# Antibody Fv replacements at the VP5 interface

An arginine on a helix of VP5, a protein from an unclassified Microviridae phage, was the most distinctive residue of this site: acidic, aromatic and aliphatic side chains of the starting antibody Fv all converged on it. The structures and binding effects described here were computed, not measured.

Target sequence: MTLEIYAIKDELAGTFGNLMIMNPKVVQRTFKWLTAETEKADCDDKRIYKMGIYDNETGQIQSQTPELVYNMEQEKKAMEEK

Starting Fv: VH: QVQLQESGPGLVKPSETLSLTCTVSGGSVSSATHLWGWIRQPPGKGLEWIGSIEDDGSTDYNPSLKSRVTISVDTSKNQFSLKMNSMTAADTAVYYCARLPYTPNLGAVNAYTIWADYWGQGTLVTVSS VL: QSALTQPPSVSGAPGQRVAISCTGSSALIGPDNEVHWYQQLPRTAPKLLIYGNDKLASGVPDRFSGSQSGTSASLVITGLQPEDEADYFCQSVEPEEVAIVFGTGTKVTVL

Computed backbone of the complex, before any changes:
Amino acid sequence: MTLEIYAIKDELAGTFGNLMIMNPKVVQRTFKWLTAETEKADCDDKRIYKMGIYDNETGQIQSQTPELVYNMEQEKKAMEEK
Amino acid sequence: QVQLQESGPGLVKPSETLSLTCTVSGGSVSSATHLWGWIRQPPGKGLEWIGSIEDDGSTDYNPSLKSRVTISVDTSKNQFSLKMNSMTAADTAVYYCARLPYTPNLGAVNAYTIWADYWGQGTLVTVSS
Amino acid sequence: QSALTQPPSVSGAPGQRVAISCTGSSALIGPDNEVHWYQQLPRTAPKLLIYGNDKLASGVPDRFSGSQSGTSASLVITGLQPEDEADYFCQSVEPEEVAIVFGTGTKVTVL
Repeated sequence: MTLEIYAIKDELAGTFGNLMIMNPKVVQRTFKWLTAETEKADCDDKRIYKMGIYDNETGQIQSQTPELVYNMEQEKKAMEEK
Repeated sequence: QVQLQESGPGLVKPSETLSLTCTVSGGSVSSATHLWGWIRQPPGKGLEWIGSIEDDGSTDYNPSLKSRVTISVDTSKNQFSLKMNSMTAADTAVYYCARLPYTPNLGAVNAYTIWADYWGQGTLVTVSS
Repeated sequence: QSALTQPPSVSGAPGQRVAISCTGSSALIGPDNEVHWYQQLPRTAPKLLIYGNDKLASGVPDRFSGSQSGTSASLVITGLQPEDEADYFCQSVEPEEVAIVFGTGTKVTVL
């Protein structure tokens, strides 16, 4: 199947963290879970980008220009204001 | 403590639609770390997962049932619901709602842990002409 | 769809040890796919016993234990008691569909 590759960027430092390789069906659910389980201060300046795809049958990796898909800082604030 | 309670008719005619509601108390259906699920058990038989829903309305369905199942959530009422079309005698079962904690495995491909920590007491649905 | 297979029944005398196996494909049971266990007493809802292969649910006595090795998981009851007479189900998640899969179930009889 085709899996999706993501990384969290520290926008203050300008660096990306470890790659996360995920089933597309659970991507948004996983980011919501991660944001809920991360302390607010550690969500500050953090955004999640799609980095590419990985086909686990062929072993092919295709990179892409990082595409912003989730704002941890903004979503954490929304969770805590609820 | 979180409690779940199924409600709905116990008798459904063949070809008609089952409609069940699960009411959650002692906690909120709005949760970033739980799914909400429907599971059934024909009398004397095993457990079958029907489907799951998140508080944002996202669903996963058992592929064998997907064509006739709809699960919905109403966060304002703290409830989630099951509709199952085209009922037959084979659908006679006890229907359970459940809370489904989950944990993604961020270090492993295609890994996702989901289990059921609280169950409703179940409601028997009989499909009879 | 993938299946989790359990023996239909096991039995033991009070005080004895019984074990229930749960076997499946590498997609259903493995290092990255944990197994959970439920007890169902007669005419009641299932109750969580073990989650994450080996973690006891709240209020479950430590004579229940779980383990996972290869494509197999095991639930063990030591010091078997009459109230342990029930149906037991394993459960995991099929990773492509993210589908919850229950085992075929095992009836435990206390002699």

HC and LC mark the binder's heavy and light chains, and residues without either label belong to VP5. Numbering runs sequentially along each chain rather than following an antibody scheme. Each candidate was compared with the working design, the best one up to that point.

## HC alanine 108 to threonine

This replacement left the predicted stability of the complex about unchanged. In CDR-H3, both alanine and threonine only grazed Ile21, so the added hydroxyl and methyl apparently had little to engage. Alanine was retained.

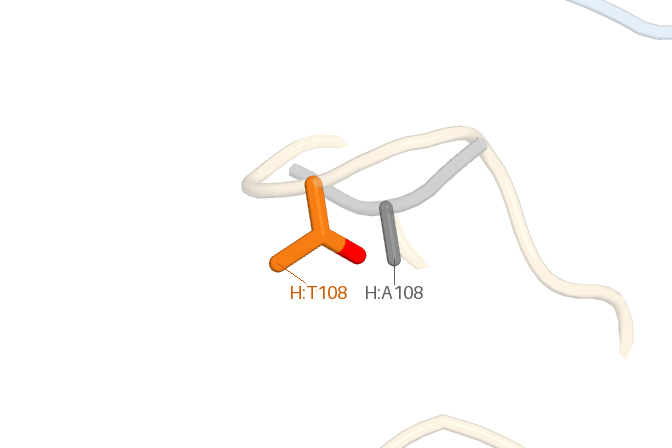
HC alanine 108 to threonine, with the old side chain gray and the new one orange; target residues, blue in close-ups, were too distant to be drawn. Only one of the repeated predictions is pictured each time, with dashes for its possible hydrogen bonds; the text counts only contacts that most of the models share.

## HC alanine 32 to arginine

With arginine at this CDR-H1 position, predicted affinity fell far below that of the working design. Alanine had rested against Lys32, whereas arginine reached Ala36 and Met79, and HC Tyr102 lost its hydrogen bond to the Arg29 backbone. A long, positive side chain probably fitted poorly beside the target's lysine. The candidate was dropped.

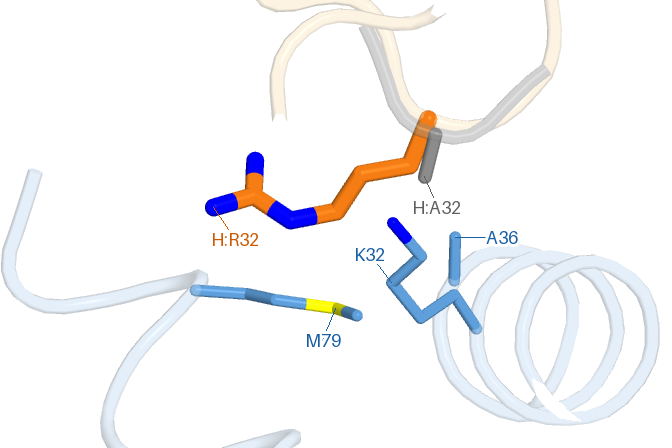
HC alanine 32 to arginine, with target Lys32, Ala36 and Met79.

## HC tyrosine 102 to valine

Valine here seemed to diminish modelled affinity. The CDR-H3 tyrosine had lain against Arg29 and Trp33 and hydrogen-bonded to the Arg29 backbone. Valine preserved only the hydrogen bond from its own backbone to Trp33, which suggested that it was too short to cover this part of the helix. Tyrosine stayed.

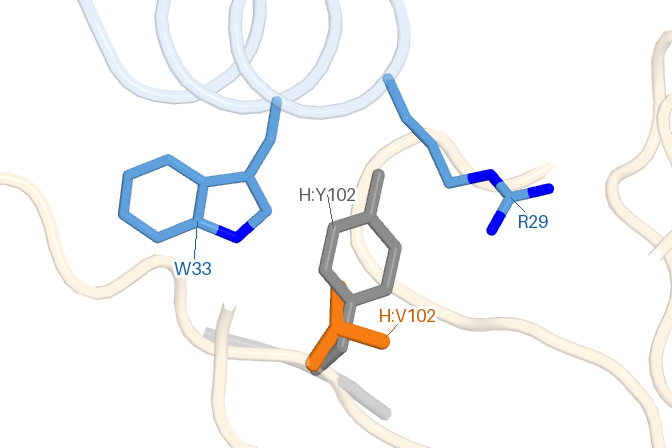
HC tyrosine 102 to valine, with target Arg29 and Trp33.

## HC glutamate 54 to aspartate

Following this CDR-H2 replacement, the complex was predicted to be more stable. Glutamate had pressed against Arg29 and formed salt bridges with both Arg29 and Lys32. Aspartate kept just the Arg29 bridge, and HC Tyr112 also lost contact with that arginine. The contacts did not explain the gain, although a shorter acid may hold a salt bridge at less cost in flexibility. HC Asp54 entered the working design.

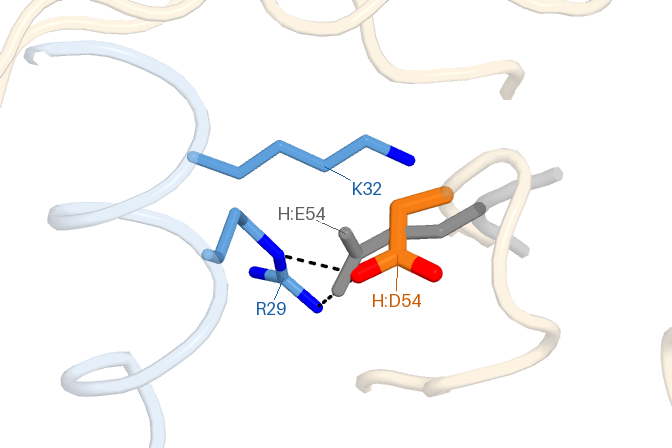
HC glutamate 54 to aspartate, with target Arg29 and Lys32.

## HC asparagine 110 to glycine

This candidate was probably indistinguishable from the working design in predicted binding. Glycine gave up the CDR-H3 asparagine's contact with Leu3 but preserved the backbone-to-backbone hydrogen bond with Ile21, on a target strand. That bond needs no side chain, which may explain the tolerance. Asparagine was kept.

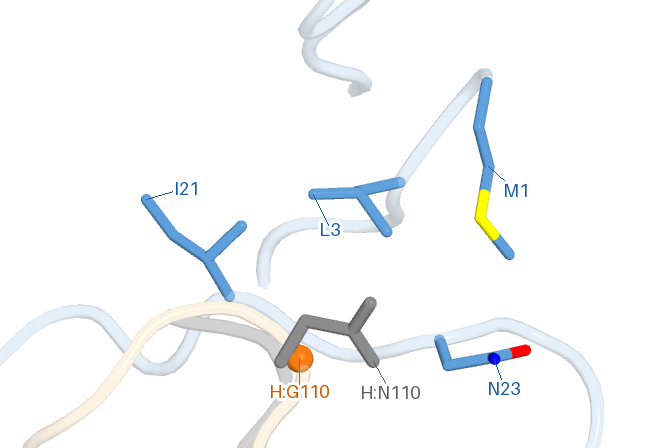
HC asparagine 110 to glycine, with target Met1, Leu3, Ile21 and Asn23.

## HC proline 104 to serine

Serine at this CDR-H3 position destabilized the modelled complex. It touched Thr30 and Trp33 as proline had, but other binder residues lost packing against Met1, Leu3 and Ile21, while new contacts formed elsewhere. Proline restricts the backbone, so its removal may have loosened a loop shape suited to the target. Proline remained.

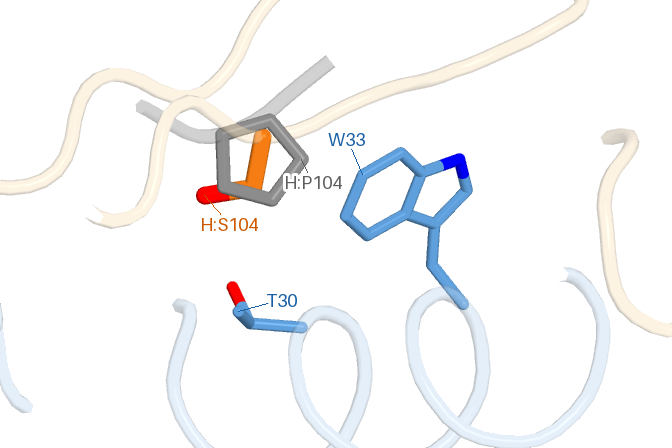
HC proline 104 to serine, with target Thr30 and Trp33.

## LC glutamate 96 to phenylalanine

For this CDR-L3 variant, computed affinity decreased relative to the working design. Both residues lay against Met1 and made a backbone hydrogen bond to Asn23, so the local contacts offered no explanation. Farther away, HC Leu106 lost Met20 and HC Asn110 lost Leu3. Removing an acid from a loop near Lys25 may also have mattered. The replacement was discarded.

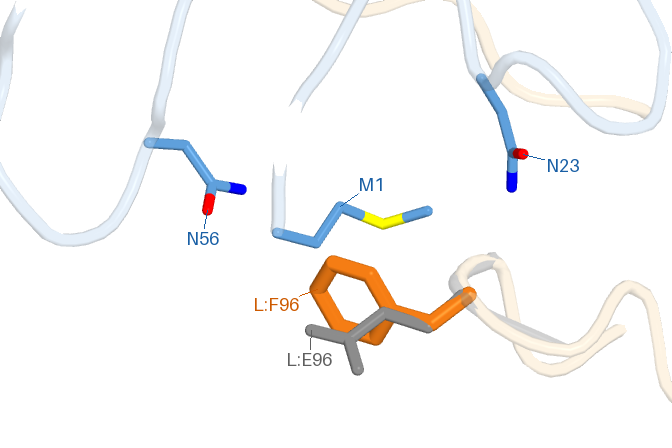
LC glutamate 96 to phenylalanine, with target Met1, Asn23 and Asn56.

## HC aspartate 55 to valine

This replacement appeared to diminish predicted affinity sharply. The CDR-H2 aspartate had formed a salt bridge with Lys32, while valine found no lasting partner. New polar contacts from HC Ser58 to Arg29 and from HC Asp60 to Lys25 apparently could not make up for the missing charge pair. Aspartate was retained.

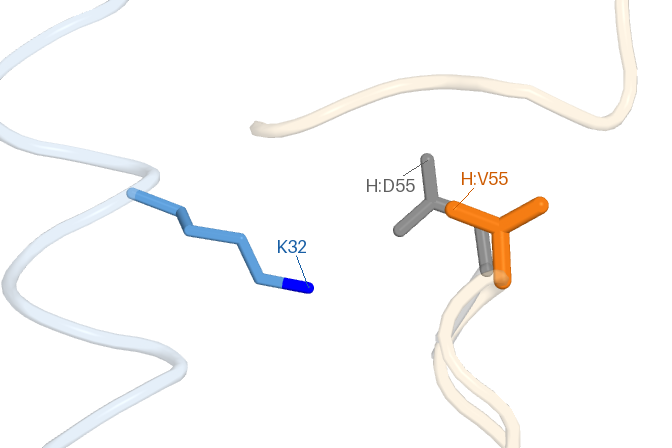
HC aspartate 55 to valine, with target Lys32.

## HC proline 104 to phenylalanine

After this replacement, the modelled complex was less stable. Phenylalanine kept proline's contacts with Thr30 and Trp33 and added Val26 and Arg29, while LC Glu96 lost its backbone hydrogen bond to Asn23. Since both a small polar residue and a large aromatic one fared worse, proline's value plausibly lay in shaping the loop. It stayed in the working design.

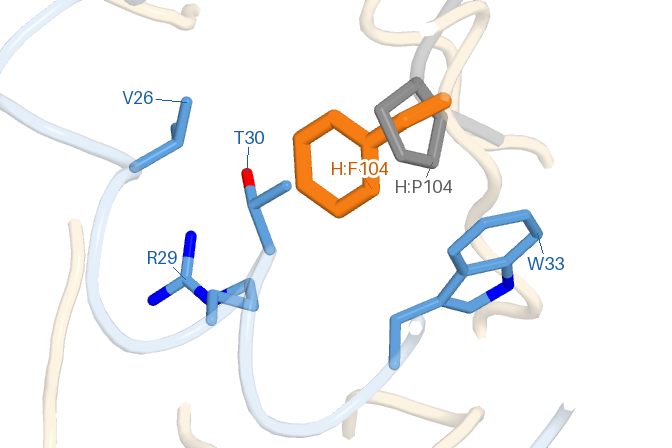
HC proline 104 to phenylalanine, with target Val26, Arg29, Thr30 and Trp33.

## HC tyrosine 102 to phenylalanine

The prediction flagged this candidate as probably tighter than the working design. By then, tyrosine lay against Arg29 and Trp33 and hydrogen-bonded to Thr30. Phenylalanine lost that bond and settled against Val26 and Arg29, keeping the backbone hydrogen bond to Trp33. Taken with the valine result, this suggested that the site favored an aromatic ring, which sat better without a hydroxyl. HC Phe102 was carried forward.

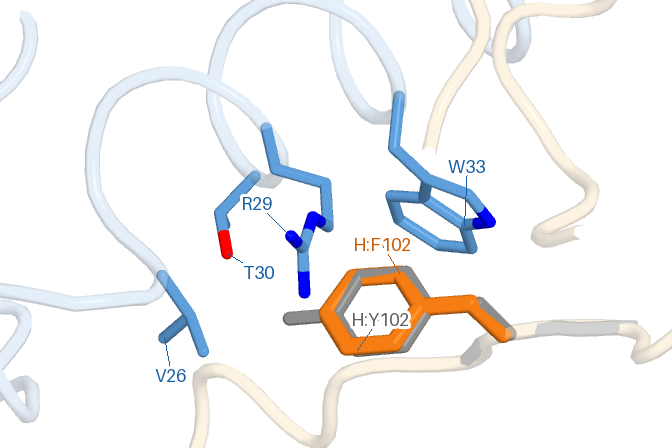
HC tyrosine 102 to phenylalanine, with target Val26, Arg29, Thr30 and Trp33.

## LC alanine 99 to valine

The computed outcome was a complex of about the same stability. Neither residue at this CDR-L3 position made a persistent contact with VP5. Elsewhere, HC Thr103 met Trp33 and HC Tyr112 met Arg29, without evident benefit. Alanine was kept.

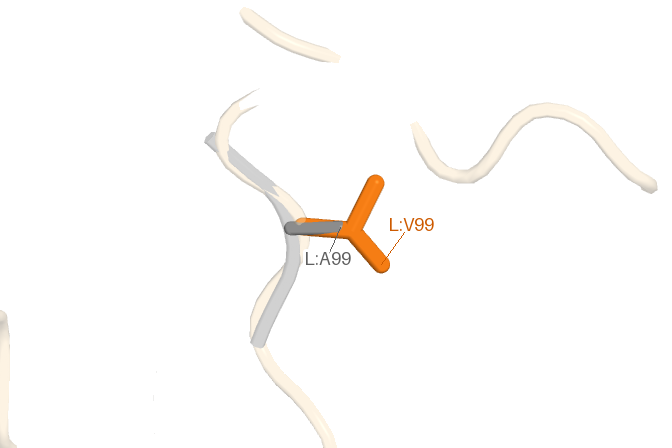
LC alanine 99 to valine, with no target residue near enough to be drawn.

## HC leucine 106 to isoleucine

With isoleucine in this CDR-H3 position, predicted affinity decreased. Leucine had spanned Met20 on a strand and Leu34 on the helix, but isoleucine held only Met20. HC Asn110 also lost its Leu3 contact and its backbone bond with Ile21. Branching closer to the backbone probably disturbed the loop's fit, despite similar hydrophobicity. Leucine stayed.

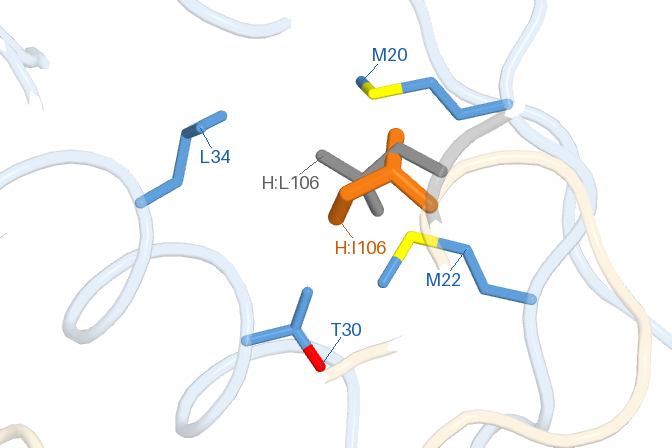
HC leucine 106 to isoleucine, with target Met20, Met22, Thr30 and Leu34.

## HC threonine 33 to arginine, leucine 106 to phenylalanine and asparagine 110 to leucine

Together, these replacements seemed to diminish computed affinity. In CDR-H1, HC Thr33 had touched Trp33 and Glu37; arginine left Trp33, added a salt bridge to Glu37, and met Ala36, hydrogen-bonding to its backbone. HC Phe106 kept Met20 but exchanged Leu34 for Thr30 and Trp33. HC Leu110 kept the Ile21 backbone bond and traded Leu3 for Met22 and Thr30. The decline could not be assigned to any one replacement, and none was adopted.

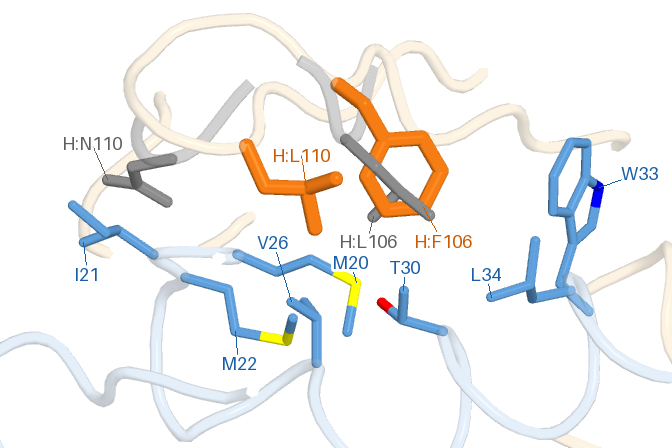
HC leucine 106 to phenylalanine and asparagine 110 to leucine, with target residues including Met20, Ile21, Met22, Thr30, Trp33 and Leu34.

## HC leucine 106 to arginine

Following this replacement, the complex was predicted to be less stable. Leucine had nestled against Met20 and Leu34, whereas arginine merely brushed Leu34. A charged group was probably ill suited to this hydrophobic patch and, like isoleucine, it failed to span both residues. Leucine was again retained.

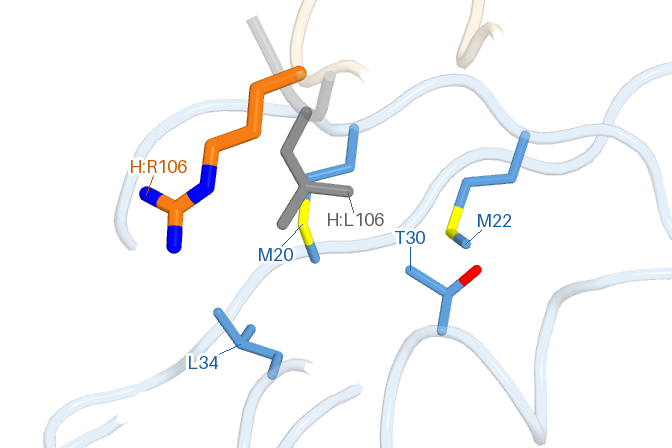
HC leucine 106 to arginine, with target Met20, Met22, Thr30 and Leu34.

## HC alanine 32 to aspartate

This candidate was flagged as probably far looser in predicted binding. Aspartate kept alanine's contact with Lys32, added a salt bridge to it, and reached Ala36 and Met79, so the contacts alone did not explain the loss. With arginine also faring badly, the cost of partly burying either charge here was a plausible cause. Alanine remained.

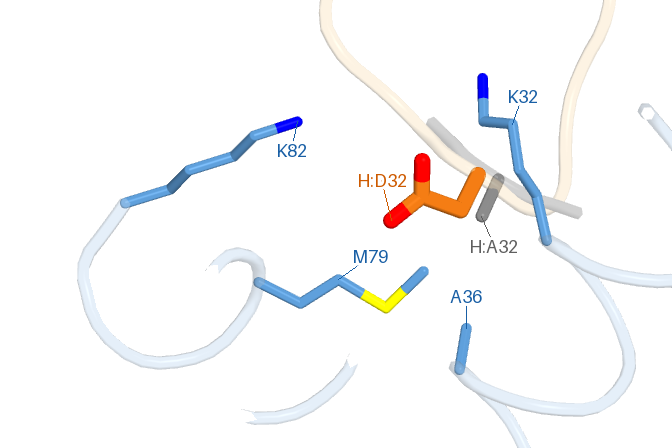
HC alanine 32 to aspartate, with target Lys32, Ala36, Met79 and Lys82.

## HC threonine 103 to valine, LC aspartate 32 to asparagine and LC proline 95 to leucine

This combination stabilized the modelled complex. Both before and after, HC residue 103 in CDR-H3 only skimmed Trp33, LC residue 32 in CDR-L1 had no lasting target contact, and LC residue 95 in CDR-L3 bonded to Asn23 through its backbone. Elsewhere, HC Leu106 gained Thr30, and HC Phe102 lost its backbone bond to Trp33. These shifts did not clearly explain the gain, and no single replacement could be credited. All three joined the working design.

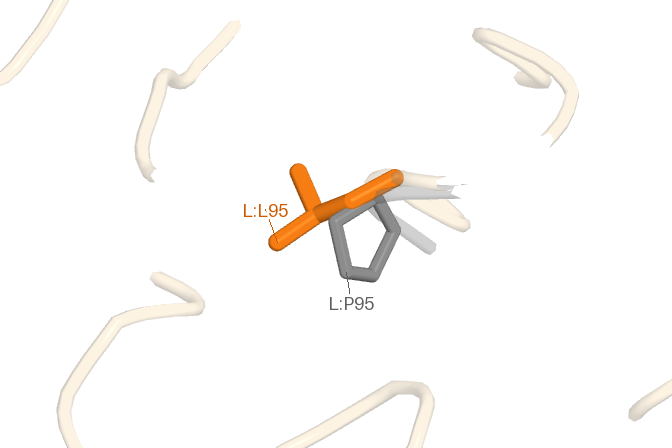
LC proline 95 to leucine, with no target residue near enough to be drawn.

## HC alanine 32 to valine

Valine seemed to leave predicted affinity intact. It kept the Lys32 contact and added Met79. Unlike arginine and aspartate, it carried no charge and did not press on Ala36, and either difference might explain why it was tolerated. Alanine was kept.

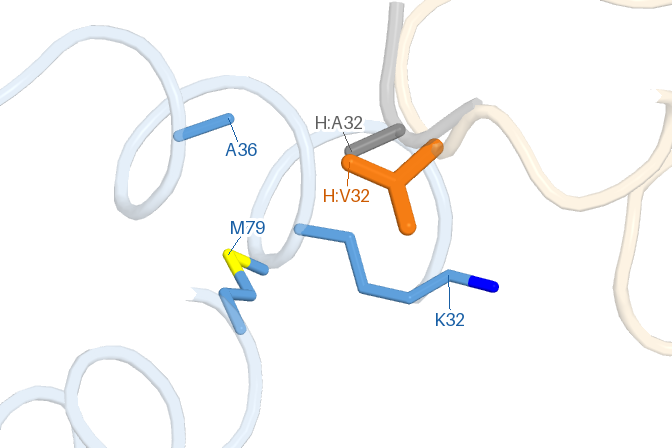
HC alanine 32 to valine, with target Lys32, Ala36 and Met79.

## The resulting design

The best design combined HC glutamate 54 to aspartate, HC tyrosine 102 to phenylalanine, HC threonine 103 to valine, LC aspartate 32 to asparagine and LC proline 95 to leucine. It was predicted to bind far better than the starting Fv, and its interface was modelled with confidence.

Final Fv: VH: QVQLQESGPGLVKPSETLSLTCTVSGGSVSSATHLWGWIRQPPGKGLEWIGSIDDDGSTDYNPSLKSRVTISVDTSKNQFSLKMNSMTAADTAVYYCARLPFVPNLGAVNAYTIWADYWGQGTLVTVSS VL: QSALTQPPSVSGAPGQRVAISCTGSSALIGPNNEVHWYQQLPRTAPKLLIYGNDKLASGVPDRFSGSQSGTSASLVITGLQPEDEADYFCQSVELEEVAIVFGTGTKVTVL

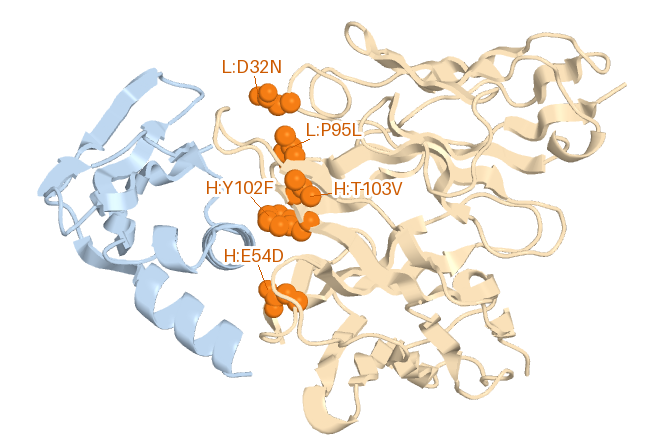
The whole final complex, with VP5 pale blue, the binder pale orange and the side chains that differ from the start as orange spheres.

## What the predictions favored against VP5

The predictions favored acids in CDR-H2 facing the basic side of the target helix: HC Asp54 and HC Asp60 at Arg29, and HC Asp55 and HC Asp56 at Lys32. In CDR-H3 they preferred phenylalanine at HC 102 against Val26 and Arg29, proline at HC 104 against Thr30 and Trp33, and leucine at HC 106 between Met20 and Leu34. Backbone hydrogen bonds tied HC 110 to Ile21, and LC 95 and LC 96 to Asn23, while LC Glu97 paired with Lys25. HC 32 suited a small, uncharged side chain.

The costliest predicted changes were placing either charge at HC 32 and replacing the acid at HC 55 with valine. Also disfavored were losing the aromatic ring at HC 102, replacing HC Pro104 or HC Leu106, and exchanging LC Glu96 for phenylalanine. Extra contacts alone were a poor guide, since several larger side chains touched more of VP5 yet were predicted to bind less well.